Recognition of a helical surface on a DRTGG domain by a nanobody

A surface that mixes leucine and methionine with glutamine and arginine poses a double problem: a binder must cover the nonpolar side chains while accommodating hydrogen-bonding groups and a positive charge beside them. Such a site lay across the helices of a DRTGG domain-containing protein from Eubacteriales.

Target sequence: MLVSEIMKTVNATLLTKDLPGQRDISHAFSADMMSDVLAYADSHMLLITGLSNPQTIRTAEMLDISCVLYVRGKKPDELSLAMAKRNGITVLCSNLSMFDACGLLYQAGIRGGIINNGE

Starting nanobody sequence: QVQLVESGGGLVQAGGSLRLSCAASGRFVSRLSMAWFRQAPGKEREFVAAVDWDGSTYYADSVKGRFTISRDNAKNTVFLQMNSLKPEDTAVYYCAAAAYFDPDDPESGWWYWGQGTQVTVSS

Folding the sequences together gives this model.
């Protein structure tokens, strides 16, 4: 799915309008605990979260994740947004719950990643 | 997935020195912010020192000038050099790590914790 298709699917607003183009996304990981994100997510995934503090964008940077969707009407603080822009991370926000956002994206063809069993 | 193992605790006379080590293993450990905490019997755990992922260091007022935090990313090890030790420094010392450290709220946001190492300072 392209970022524009994700935005339509979950009624998201793009917060990083200055970044280049569409990204093609086929997988997602959803969590509010960034230690789980660091353990189980990969760079090709959309990160779906309600955690709006700088830990989210720092974690995405460490994993080379390129797209983050905030849910429950959460938005990144100014520091997080600046970090995202500097690192080329696309930031979306939606008023949907995590469950509804995940459900709509799953119906649209997005899948969860394979969980790595503790390398 | 990240594991932290402290060592270097022991018994020391007041005015003496100890060096604590925290060996980190796991994915991305060189990119984490790292900290030392301590907990004396009957007291709440308290922040001691942190080294951020960019190398910046931070200290609790009670240890400034006496303690030095440092890291060796080649060995994935964080150190706490403790000089001019006082009986009040007696505690279990814990290593902690997270992806982000807020200097304005040093007590919260830590994901990974070690088992602790005992430091006892006799008068």

All structures and outcomes were computed rather than measured, so the effects on binding were predictions untested by experiment. Numbering ran sequentially along each chain, without an antibody scheme.

In the starting nanobody, Phe28 of CDR1 lay against target Leu38, Met62 and Leu63, and Trp53 of CDR2 against target Arg58. In CDR3, Tyr100, Gly109 and Trp111 gathered around target Gln55. Each variant was compared with its parent, the best design up to that point. All mutations were in the nanobody.

The variant carrying p.Phe28Leu and p.Trp111Thr ranked worse. Leu28 kept the hydrophobic partners of the phenylalanine. Trp111 had covered target Met34, Ser35 and Gln55 and hydrogen-bonded to Gln55, whereas threonine reached only Ser35, making loss of the indole the likelier cause.

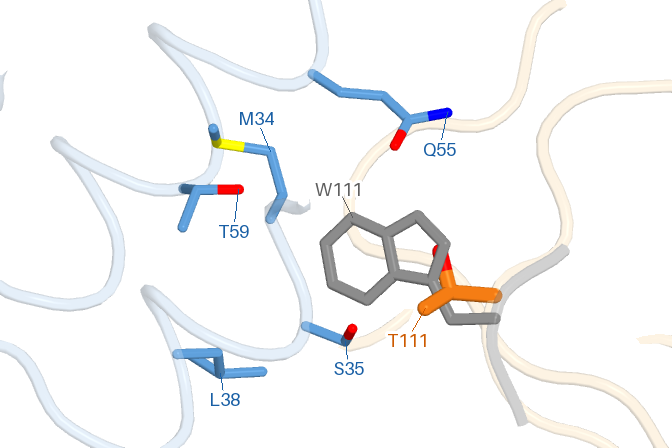
Mutation p.Trp111Thr near target Met34, Ser35 and Gln55, with the old side chain gray, the new one orange and target residues blue. Here and below, any dashes link polar atoms that lie close in one sampled model; the text goes by what most predictions agree on, which may be fewer bonds.

With p.Phe28Leu, p.Met34Ile and p.Trp111Asp, predicted affinity fell sharply, and no reliable pose emerged. The nanobody's own Met34 had made no steady target contact. Aspartate would put a small, charged group where the indole had covered target Met34, a plausible but unisolated penalty.

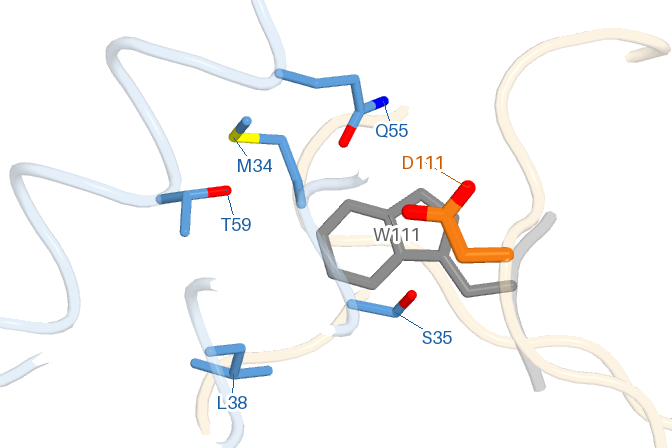
Mutation p.Trp111Asp near target Met34, Ser35 and Gln55.

Combining p.Phe28Leu with p.Arg31Lys raised predicted affinity, and this variant became the parent. Leu28 again preserved the hydrophobic contacts. Like arginine, Lys31 lay against target Met62, hydrogen-bonded to its backbone and used its own backbone to bond to target Arg58. However, the close approach of positive charges between Arg31 and Arg58 disappeared, suggesting relief of repulsion.

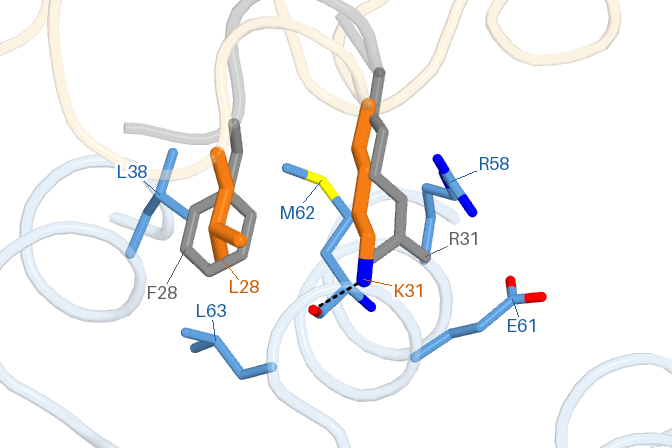
Mutations p.Phe28Leu and p.Arg31Lys with target Leu38, Arg58, Met62 and Leu63.

The mutations p.Arg27Leu, p.Leu32Phe and p.Tyr100Phe together ranked far worse, without a dependable pose. In the parent, Arg27 had hydrogen-bonded to the target backbone at Leu38, Ala39 and Ala41, which a leucine side chain cannot do. Leu32 had touched target Met62, and Tyr100 had contacted target Pro54, Gln55, Arg58 and Leu79. The effects of added bulk and lost polar groups could not be separated.

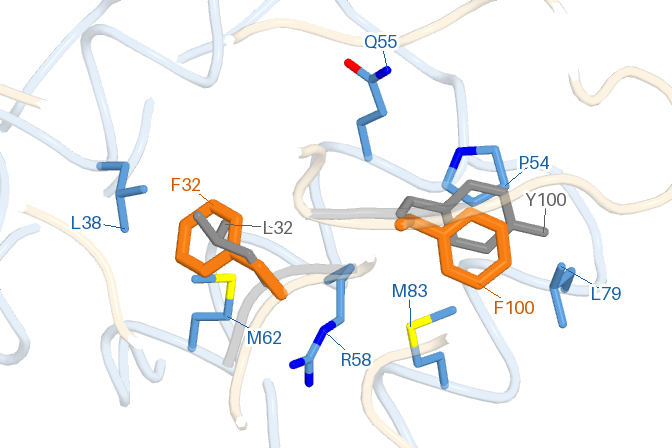
Mutations p.Tyr100Phe and p.Leu32Phe laid onto the parent's pose, near target Pro54, Gln55, Arg58 and Met62.

Predicted affinity decreased greatly with p.Lys31Tyr and p.Tyr100Met. Tyr31 still touched target Met62 but lacked the lysine's hydrogen bond to that residue's backbone. Met100 gave up target Leu79 and gained a backbone hydrogen bond to Gln55, while neighboring Ala99 lost its backbone bond to target Arg58. Either mutation could have contributed.

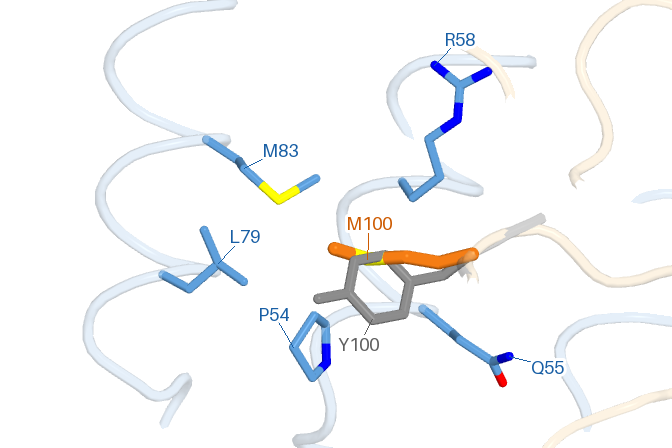
Mutation p.Tyr100Met near target Pro54, Gln55, Arg58 and Leu79.

The pair p.Lys31Phe and p.Gly109Ser was far inferior by the score and could not be placed with confidence. Phenylalanine had no side-chain donor for the target Met62 backbone. Gly109 had bonded to target Gln55 through its main chain, whose conformation an added side chain might have restricted.

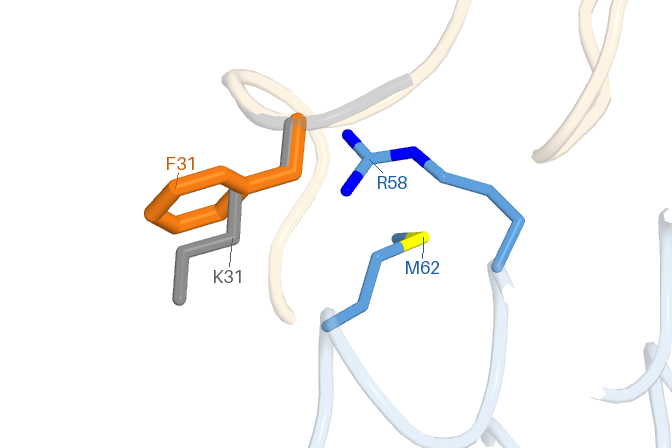
Mutation p.Lys31Phe beside target Arg58 and Met62.

Introducing p.Leu28Ile and p.Leu32Met caused a large fall in predicted affinity. The parent's two leucines had met at target Met62, with Leu28 also reaching Leu38 and Leu63. Both replacements remained hydrophobic, so shape may have mattered, but the model was too uncertain to show how.

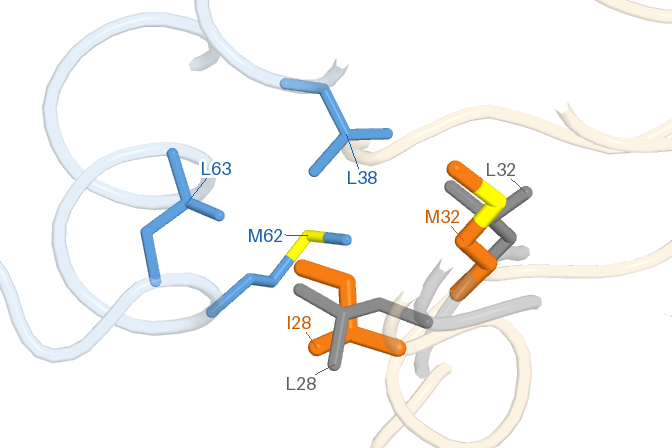
Mutations p.Leu28Ile and p.Leu32Met near target Leu38, Met62 and Leu63.

A variant with p.Arg27Lys and p.Trp53Tyr ranked better and replaced the parent. Lys27 kept the hydrogen bonds to the target backbone at Leu38 and Ala41 but lost that to Ala39. Tyr53, like tryptophan, rested on target Arg58, a pairing suited to an aromatic face and a cation. These contacts did not explain the gain.

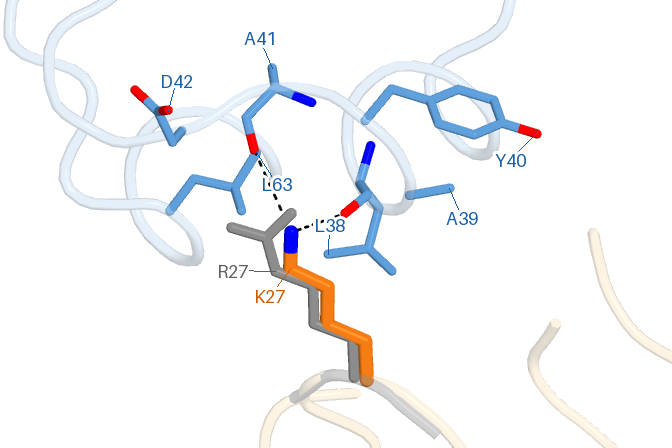
Mutation p.Arg27Lys beside target Leu38, Ala39 and Ala41.

With p.Leu28Gly and p.Tyr100Phe, the design ranked far worse and had no trustworthy pose. Glycine removed the side chain that had covered target Leu38, Met62 and Leu63, and probably loosened CDR1. The simultaneous loss of the Tyr100 hydroxyl could not be assessed separately.

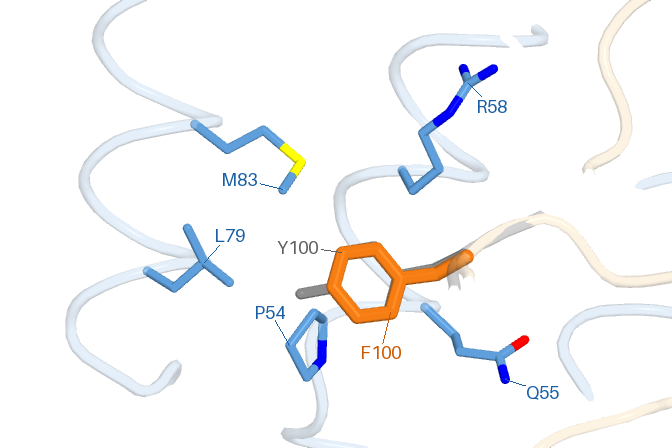
Mutation p.Tyr100Phe near target Pro54, Gln55, Arg58 and Leu79.

Predicted affinity fell steeply for p.Lys31Arg with p.Trp111Thr. Arginine retained the lysine's contacts but again brought its charge close to target Arg58. Thr111 only grazed target Ser35 and Gln55, surrendering the indole's hydrogen bond and its packing against Met34 and Leu38. Both changes were plausibly costly.

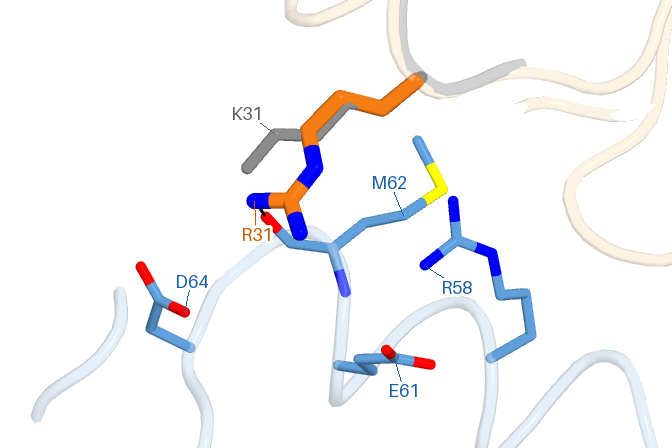
Mutation p.Lys31Arg near target Arg58, Glu61 and Met62.

The combination of p.Tyr53Arg and p.Tyr100Phe ranked far below the parent. Arg53 formed a salt bridge with target Glu61, but replaced aromatic packing on target Arg58 with a nearby like charge. Phe100 also lost contact with Arg58, and Lys31 lost its backbone bond to it. The salt bridge apparently could not offset this disruption.

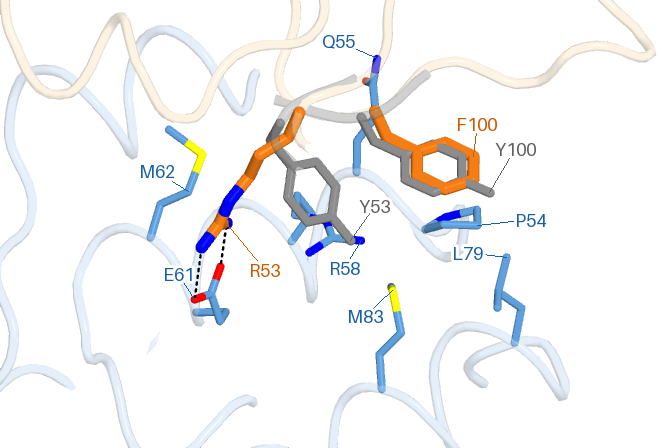
Mutations p.Tyr100Phe and p.Tyr53Arg near target Gln55, Arg58 and Glu61.

Pairing p.Lys31Phe with p.Gly109His greatly decreased predicted affinity. His109 preserved the backbone bond to target Gln55, and Phe31 that to Arg58, but the hydrogen bond to the target Met62 backbone vanished. Lys27 also lost its bond to target Ala41, and Leu28 its contact with target Leu63, suggesting that CDR1 sat less snugly.

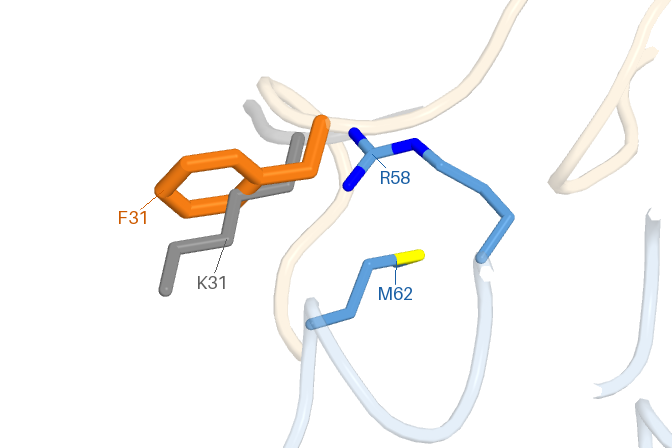
Mutation p.Lys31Phe with target Arg58 and Met62.

The variant bearing p.Lys27Ser, p.Tyr58Lys and p.Tyr100Met was superior by the score and became the parent. Ser27 made no steady target contact, nor did nanobody position 58 before or after, and Leu28 lost target Leu38. Flexible Met100 kept target Pro54, Gln55 and Arg58, exchanged Leu79 for Met83 and added a backbone bond to Gln55. This may have outweighed the losses, although the same methionine had ranked far worse alongside Tyr31, where it did not reach Met83.

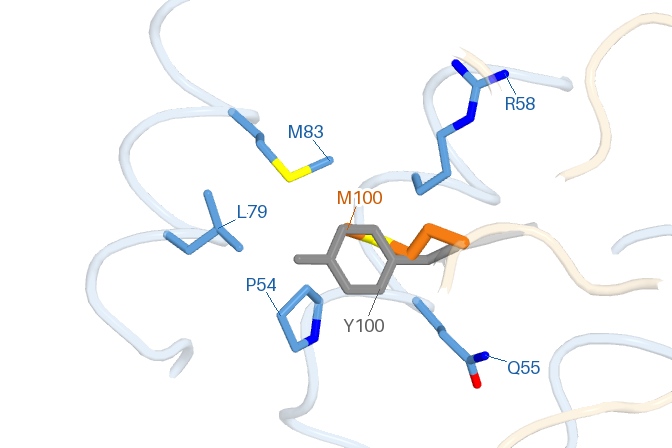
Mutation p.Tyr100Met near target Pro54, Gln55, Arg58, Leu79 and Met83.

With p.Tyr53Val and p.Gly109Ser, predicted affinity decreased sharply. The short valine scarcely reached target Arg58, on which the tyrosine ring had rested. Ser109 kept the backbone bond to target Gln55, but Met100 lost target Met83. Reduced packing offered a reasonable explanation.

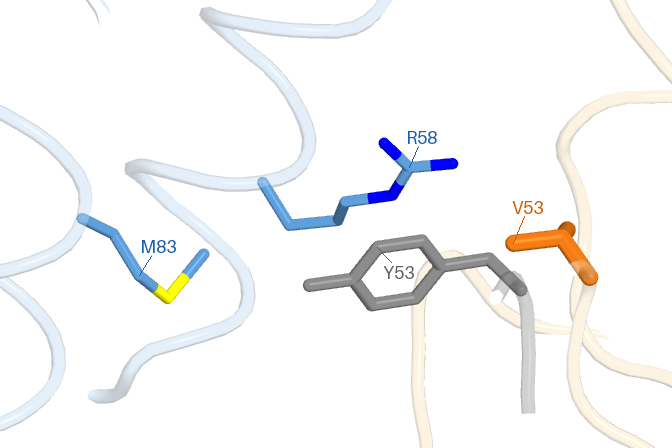
Mutation p.Tyr53Val with target Arg58 and Met83.

The mutations p.Tyr53Lys and p.Gly109Asp gave a design far inferior by the score. Lys53 still lay against target Arg58 but brought a like charge close to it, probably an unfavorable exchange for the ring. Asp109 retained the backbone bond to target Gln55, while Met100 again lost target Met83.

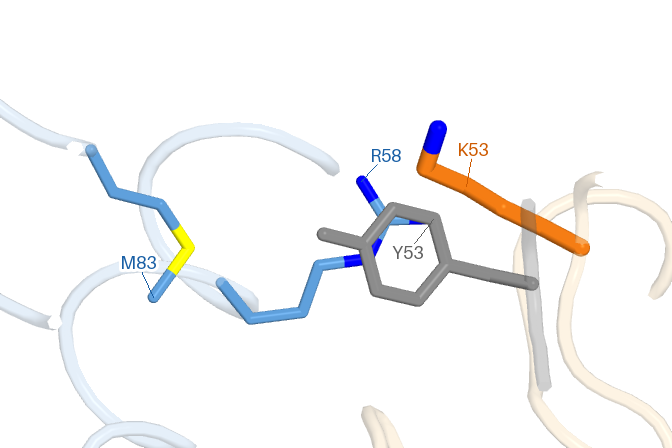
Mutation p.Tyr53Lys with target Arg58 and Met83.

Together, p.Leu28Phe, p.Leu32Val and p.Tyr53Phe ranked far worse. Phe28 regained target Leu38, and Phe53 still rested on target Arg58. The shorter Val32, however, made only slight contact with target Met62, and Met100 lost target Met83. These losses may have dominated, though no single mutation could be blamed.

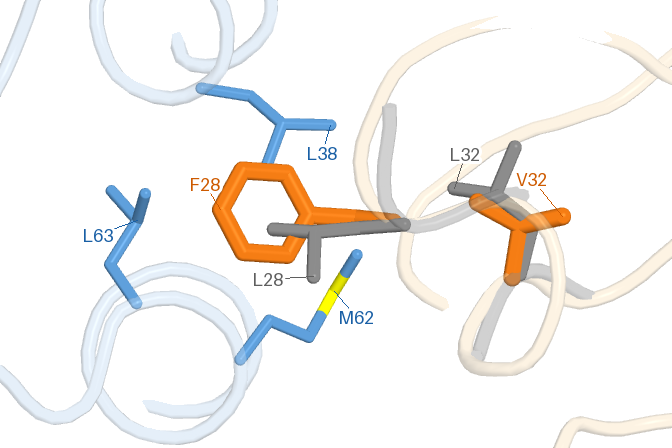
Mutations p.Leu28Phe and p.Leu32Val near target Leu38, Met62 and Leu63.

The best design overall carried p.Arg27Ser, p.Phe28Leu, p.Arg31Lys, p.Trp53Tyr, p.Tyr58Lys and p.Tyr100Met. It ranked far better than the starting nanobody, and its interface was predicted with confidence.

Final nanobody sequence: QVQLVESGGGLVQAGGSLRLSCAASGSLVSKLSMAWFRQAPGKEREFVAAVDYDGSTKYADSVKGRFTISRDNAKNTVFLQMNSLKPEDTAVYYCAAAAMFDPDDPESGWWYWGQGTQVTVSS

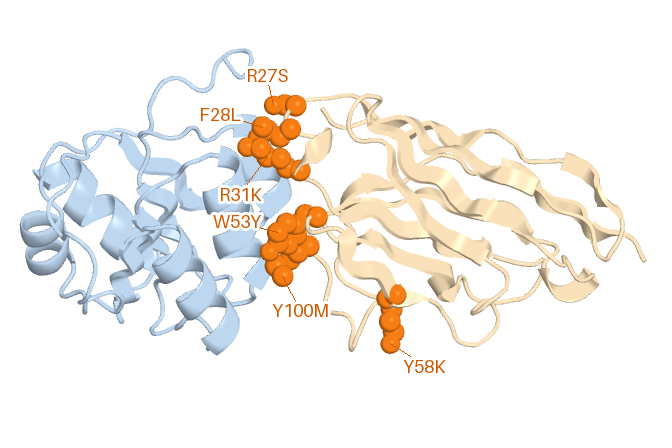
The final complex, with the target pale blue, the nanobody pale orange and side chains differing from the start as orange spheres.

Because mutations always came in groups, the preferences for individual positions remained inferences. Around target Met62 and Leu63, the predictions favored leucines at nanobody positions 28 and 32, with a lysine at 31 that could hydrogen-bond to the Met62 backbone without crowding the charge of Arg58. Against target Arg58 they favored an aromatic ring at 53, tyrosine in the best design. Around target Gln55 they favored glycine at 109, tryptophan at 111 extending over Met34 and Ser35, and methionine at 100 when it also reached Met83. The hydrogen bonds from position 27 were dispensable in that setting.

The predictions argued against positive charge close to target Arg58, aromatic residues at 31, small replacements for Trp111, added side chains at 109, and shortened side chains at 28, 32 or 53. Overall, they favored close packing on the nonpolar side chains of the helices, supported by hydrogen bonds to Gln55, Arg58 and the backbone of Met62.